The target is a DUF2501 domain-containing protein from Pseudomonas.

Target sequence: MSLKLSTLLLAASVSMCSVVQAAPAADMPDATTLKQIYDTSRSMSGLISYCVDQGVLKKDSLAEAKKMTDYVNNMPAKFDKSSGDAMEKNGRQGNIQGSDGKLVNISDAPQGLEAWCKGADEGLRQGLKSMQQ

Starting nanobody, numbered sequentially along the chain: EVQLVESGGGLVQPGGSLRLSCAASGFSFFDLGMSWVRQAPGKGLEWVATIEPMLDSTDYVDSVQGRFTISRDNAKKSLYLQMNSLRAEDTAVYYCARLSFFDLLRGQRKAKRGQGTLVTVSS

This is the structural model for those sequences.
Amino acid sequence: MSLKLSTLLLAASVSMCSVVQAAPAADMPDATTLKQIYDTSRSMSGLISYCVDQGVLKKDSLAEAKKMTDYVNNMPAKFDKSSGDAMEKNGRQGNIQGSDGKLVNISDAPQGLEAWCKGADEGLRQGLKSMQQ
Amino acid sequence: EVQLVESGGGLVQPGGSLRLSCAASGFSFFDLGMSWVRQAPGKGLEWVATIEPMLDSTDYVDSVQGRFTISRDNAKKSLYLQMNSLRAEDTAVYYCARLSFFDLLRGQRKAKRGQGTLVTVSS
Repeated sequence: MSLKLSTLLLAASVSMCSVVQAAPAADMPDATTLKQIYDTSRSMSGLISYCVDQGVLKKDSLAEAKKMTDYVNNMPAKFDKSSGDAMEKNGRQGNIQGSDGKLVNISDAPQGLEAWCKGADEGLRQGLKSMQQ
Repeated sequence: EVQLVESGGGLVQPGGSLRLSCAASGFSFFDLGMSWVRQAPGKGLEWVATIEPMLDSTDYVDSVQGRFTISRDNAKKSLYLQMNSLRAEDTAVYYCARLSFFDLLRGQRKAKRGQGTLVTVSS
């Protein structure tokens, strides 16, 4: 996940309005934000696969990751999906893009691989549950 | 729903230090980042610092770089801002803010923030 997206969204967000009330997905982010959401979902799906391959997570986590990417891929908006395969490939190798734009392997994450993977799995399941209302 | 509560503000002399805390509930590994933002008297909101939860990567506005340290304790669901070498221009109400990936996916584009904690740097 790019620090640039996080910084921009948080820095600007107090002033932002939800402006997409005219559409069924009235709360849809703009196309640039949707691309970043999509790329993030593909990266995380790859990283969950890496965690399974490393024996930290069980295979049922793959199904949870698929629910996330299916949700984003099927959103009723048009946005750039062209970088998704590269993002997922990087994730499958355990790599995530750091704030300086360089790839960092999660086996080198400061919290350690096991904690990283367990936290991601818990957050994924918790987040998916919240999507069901 | 998600509630953010800032504390630790107060009156301090220039050159002094304060540590701000933010208690949050409902933390997710999928937070896009947690941030401190501030509002000086009569001014707009200014972004101060962000910590990203996946790698604990940090970023700061230039005016606080090297003086302020953002950190996070996941077990305590708390965000911190250590402020050293405080200056008069750091006087502001400080807020913590967050926006999760899943909140953004649901269409929320506004970060949630607490009520703030006042920091006054004065002789």

Every structure and binding effect here was computed rather than measured.

The first step was F29V, in CDR1. Applied to the starting design, it was predicted to be about neutral for binding. The phenylalanine had rested on the target's helical W116, G119 and A120, and valine kept W116 and A120 while trading G119 for M44. An aromatic ring therefore seemed dispensable here. The starting design remained the running best.

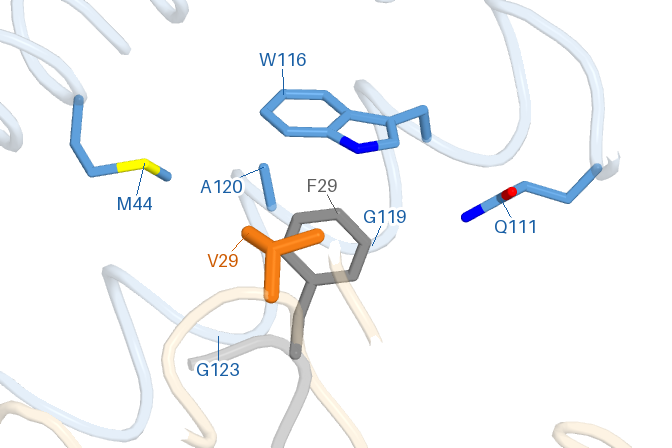
F29V near target M44, W116, G119 and A120, with the old side chain gray, the new one orange and target residues blue. These views use one predicted model apiece and draw its polar contacts as dashes; the text follows the consensus of the predictions, so the two can differ.

Next came R106K/K110R, in CDR3. The computed guess was that it left binding roughly unchanged, so it was not kept. Lysine at 106 still lay against target M131 but lost arginine's hydrogen bond to target S130, while position 110 went from grazing the target to having no stable contact. The binder also shifted, so the value of that hydrogen bond alone stayed unclear.

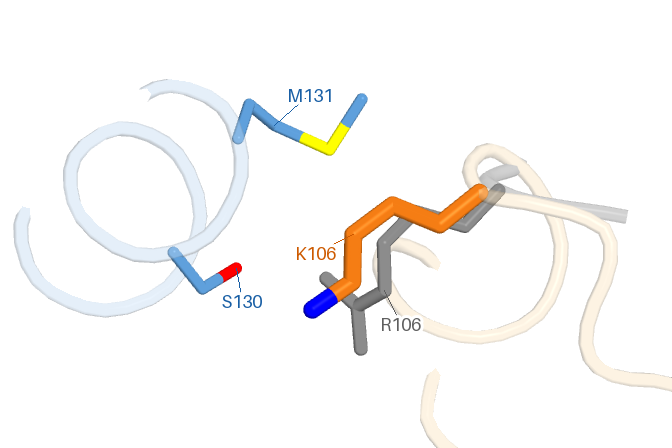
R106K beside target S130 and M131.

Introducing F29L/G33K, in CDR1, raised predicted binding and gave a new running best. Leucine kept a hydrophobic side chain on target W116 and A120, and the lysine found no lasting partner. The binder moved, and its M54 lost touch with target I96. These contacts did not explain the gain, and neither mutation could take the credit alone.

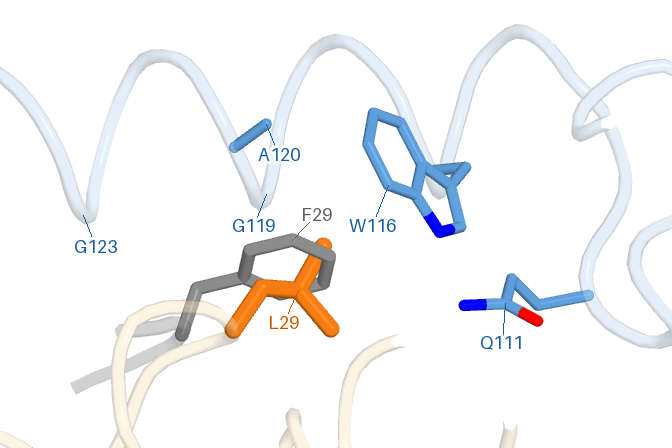
F29L near target W116, G119 and A120.

Once L29I/F30L/D56N was in place, the modelled binder bound more loosely, and the variant was dropped. Isoleucine still covered target W116 and A120 and added G119, while position 56, in CDR2, had no steady contact either way. The binder's F30 had reached across target M44, M68, G123 and L124, but leucine no longer met M68. Poorer filling between these helices was a plausible cause, though the step did not isolate it.

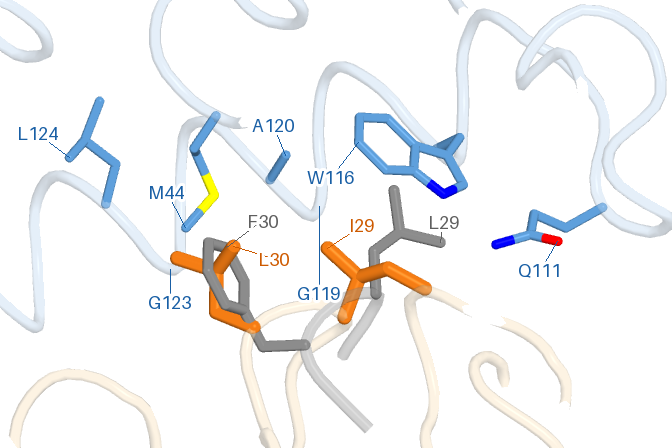
L29I and F30L among target M44, W116, A120, G123 and L124.

The bottom line on F30V/L55M was much poorer predicted binding, so the running best stood. Valine at 30 retained only target G123, giving up M44, M68 and L124. In CDR2, methionine at 55 kept target I96 and exchanged V104 for A109. Either mutation could have contributed, but the lost hydrophobic contacts again suggested that position 30 needed bulk.

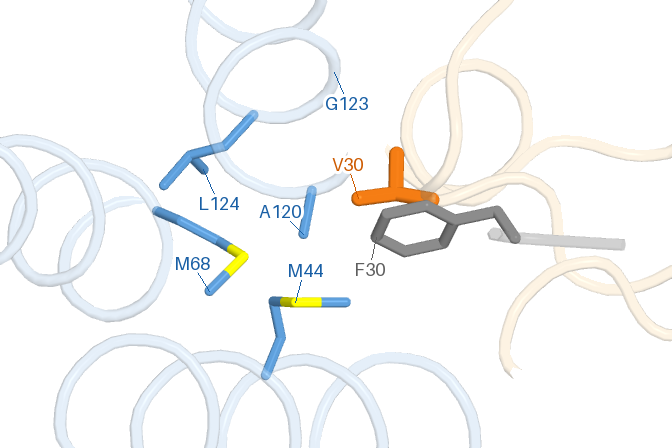
F30V with target M44, M68, G123 and L124.

With L32F present in CDR1, the binder's hold was predicted to loosen, and the mutation was left behind. Leucine had only brushed target Q36 and T40, whereas phenylalanine settled against T40. The binder shifted, and its R109 met target P29. Notice that added contact did not mean a better design; perhaps making room for the ring disturbed the fit elsewhere.

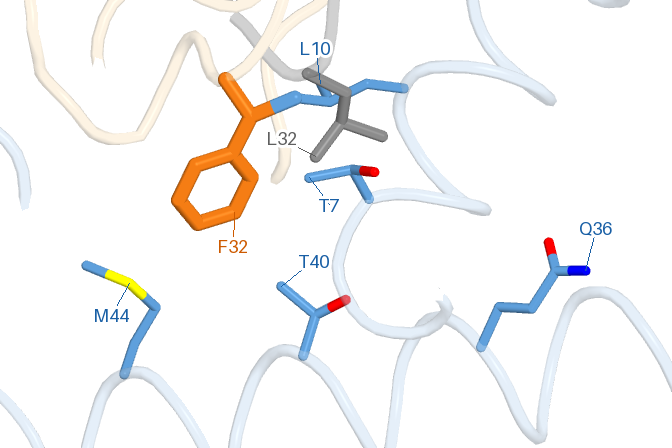
L32F near target Q36, T40 and M44.

Applied to the running best, F102M/R106M, in CDR3, strongly disfavored predicted binding and was discarded. The binder's F102 had lain on target L124, G127 and M131, while its R106 had hydrogen-bonded to target S130 and leaned on M131. The variant could not be placed reliably, so its contacts were unknown. Since an earlier step had tolerated losing that hydrogen bond, I suspected the missing ring, although position 106 also lost its charge this time.

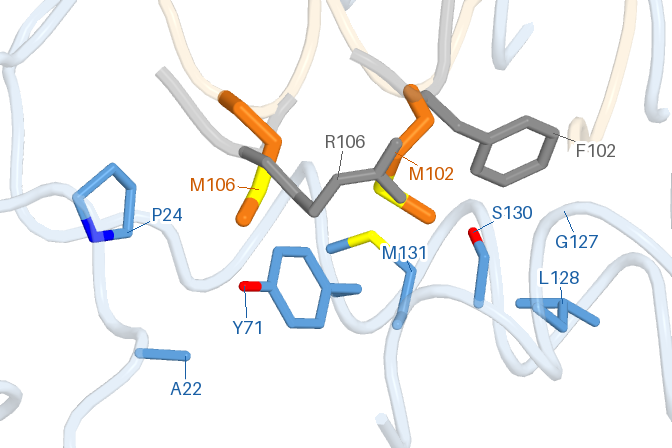
F102M/R106M laid onto the earlier design's pose, near target G127, S130 and M131.

For F30W, back in CDR1, the computed guess was stronger binding, and it became the running best. Tryptophan preserved the contacts with target M44, M68, G123 and L124 and added a hydrogen bond to the backbone of target A120. This mutation came alone, so the credit was its own. The likely reason was that the indole offered both a broad hydrophobic face and an NH donor, which phenylalanine lacks.

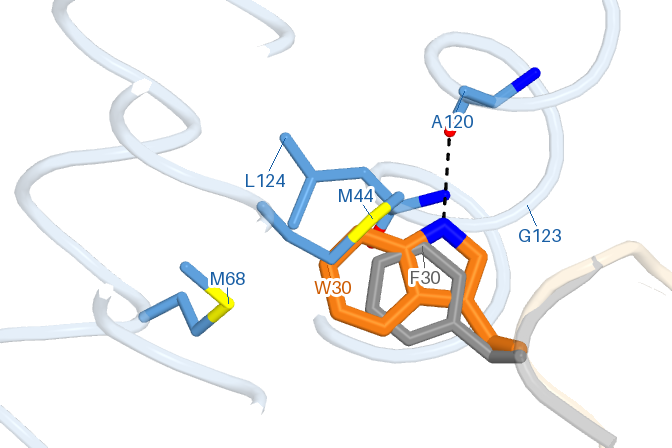
F30W among target M44, M68, A120, G123 and L124.

Introducing L55W/F102G/L104V sharply lowered predicted binding, and none of it was carried forward. Beforehand, the binder's L55 had touched target I96 and G98, its F102 had covered target L124, G127, L128 and M131, and its L104 had met target T33 and I37. Afterward there was no trustworthy pose to inspect. Crowding in CDR2 and stripping hydrophobic surface from CDR3 were both possible causes.

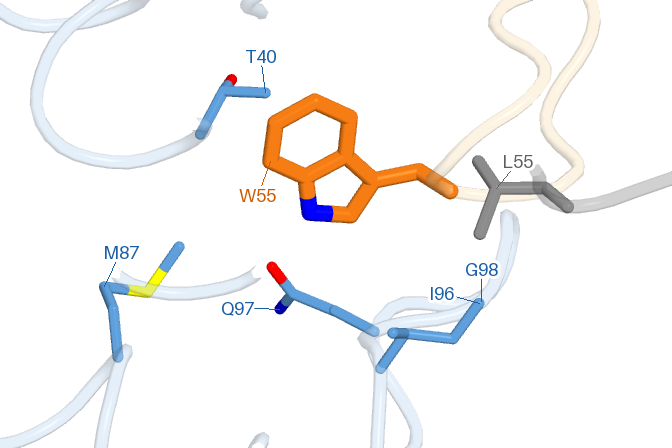
L55W near target I96, Q97 and G98.

Once R109P/A111P was made in CDR3, the modelled binder bound more tightly, and this became the running best. Position 109 gave up its contact with target D27, and neither proline steadily touched the target. The binder did shift, bringing its L29 onto target G119. Proline restricts the backbone, so the pair may have helped indirectly by shaping the loop.

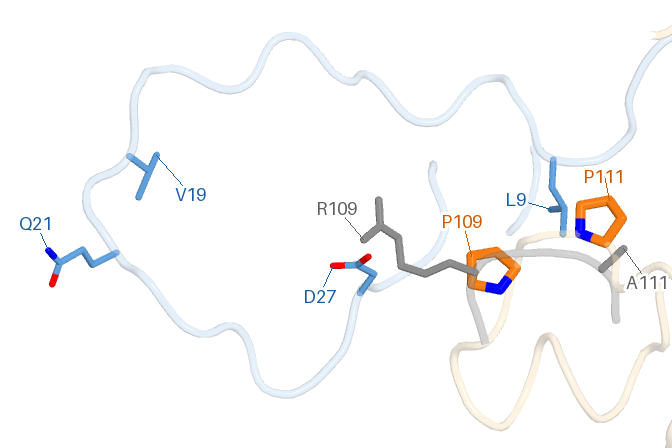
R109P/A111P with target L9, V19, Q21 and D27.

The bottom line on S28E, in CDR1, was poorer predicted binding, so serine stayed. It had only skimmed target G123, and glutamate made no stable contact as the binder shifted. So small a change in contacts did not account for the result.

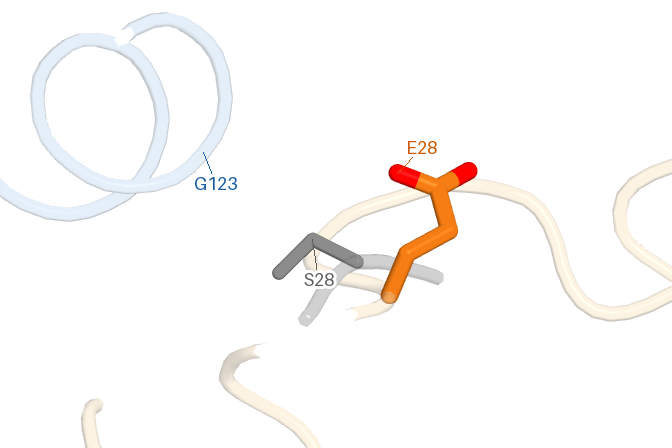
S28E beside target G123.

With L29P/D56G/P109R present, the binder's hold was expected to loosen greatly, and the variant was set aside. Proline at 29 still met target W116, G119 and A120, glycine at 56 lost a faint contact with target P110, and the restored arginine hydrogen-bonded to the backbone of target D27. Elsewhere, despite some new packing, the binder's M54 lost target M44 and its backbone hydrogen bond to target W116, and framework K77 lost its salt bridge with target E122. Those losses may have outweighed the gains.

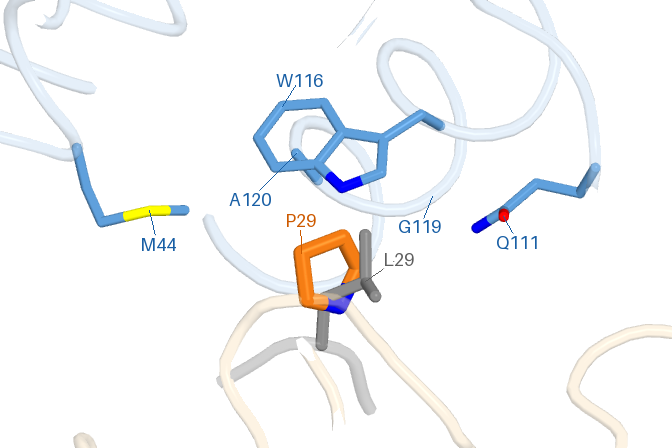
L29P near target W116, G119 and A120.

Applied to the running best, M34L/L55V/K110R favored predicted binding and was carried forward. Valine at 55 kept I96 and G98 on the target's strands and added V104, while the binder's E52 gained packing and a hydrogen bond to the backbone of target S99. Positions 34 and 110, in CDR1 and CDR3, had no steady contact before or after. The shorter valine may have let CDR2 sit closer, although indirect help from the other mutations remained possible.

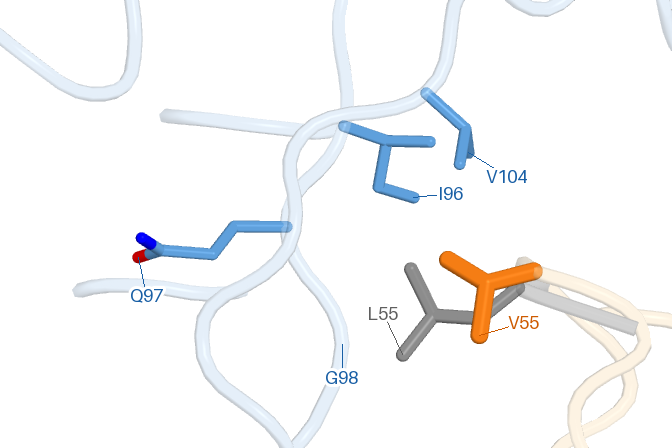
L55V with target I96, Q97, G98 and V104.

For M54Q/V55S, in CDR2, the computed guess was far weaker binding, and the running best stood. Methionine had lain against target M44 and I96, with its backbone hydrogen-bonded to target W116, and valine had covered target I96, G98 and V104. The variant had no dependable pose, but polar side chains were probably a poor match for this greasy patch.

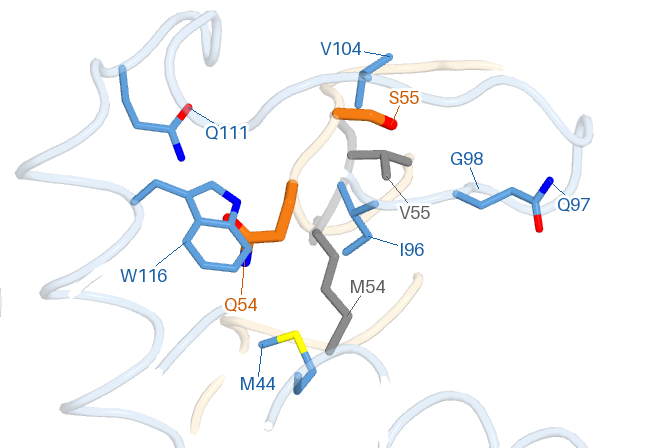
M54Q/V55S laid onto the earlier design's pose, near target M44, I96, V104 and W116.

Introducing S28D/V55F greatly lowered predicted binding, so it was not kept. Aspartate, like serine, only grazed target G123. Phenylalanine retained target I96 and G98 but traded V104 for Q97, and the binder's E52 lost its packing and hydrogen bonds with target S99. The ring may have pushed CDR2 out of place, though the aspartate could share the blame, since an acid at 28 had already fared worse alone.

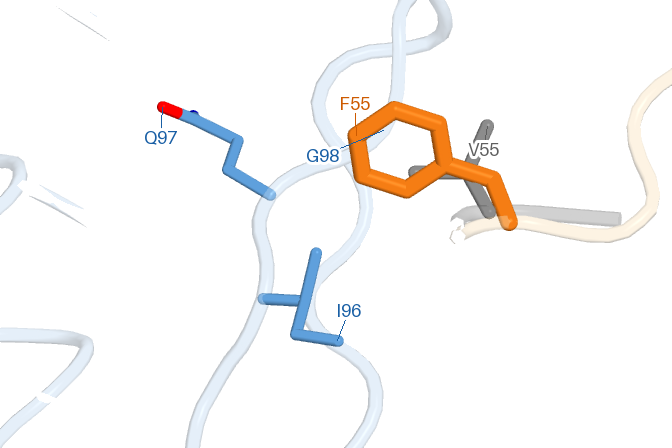
V55F near target I96, Q97 and G98, with the old binder laid onto the new pose.

The overall best thus carried F29L/F30W/G33K/M34L/L55V/R109P/K110R/A111P. It was predicted to bind far better than the start, with a confidently modelled interface.

Final sequence: EVQLVESGGGLVQPGGSLRLSCAASGFSLWDLKLSWVRQAPGKGLEWVATIEPMVDSTDYVDSVQGRFTISRDNAKKSLYLQMNSLRAEDTAVYYCARLSFFDLLRGQPRPKRGQGTLVTVSS

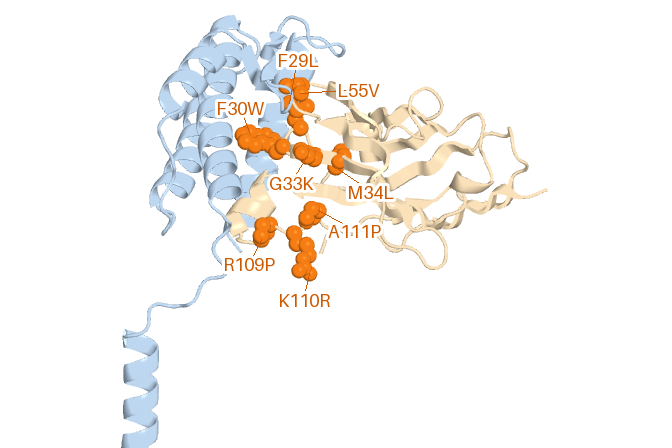
The whole final complex, with the target pale blue, the binder pale orange and side chains that differ from the start as orange spheres.

So what did this target want? The predictions favored a hydrophobic surface spread over all three loops. In CDR1, that meant tryptophan at 30, spanning the target's helices and bonding to its backbone, beside a nonpolar residue such as leucine at 29. In CDR2, it meant methionine at 54 and a compact valine at 55 against the target's strands. In CDR3, the best design kept F102 on target L124, G127 and M131, alongside the binder's F101, L104 and L105, with prolines at 109 and 111. Polar links joined binder E52, K77 and R106 to target S99, E122 and S130, respectively, though none was tested alone.

The predictions disfavored glutamate at 28 and phenylalanine at 32. On the less certain evidence of combined mutations, they also argued against shrinking 30, removing the ring at 102, making 54 and 55 polar, or placing a large aromatic at 55.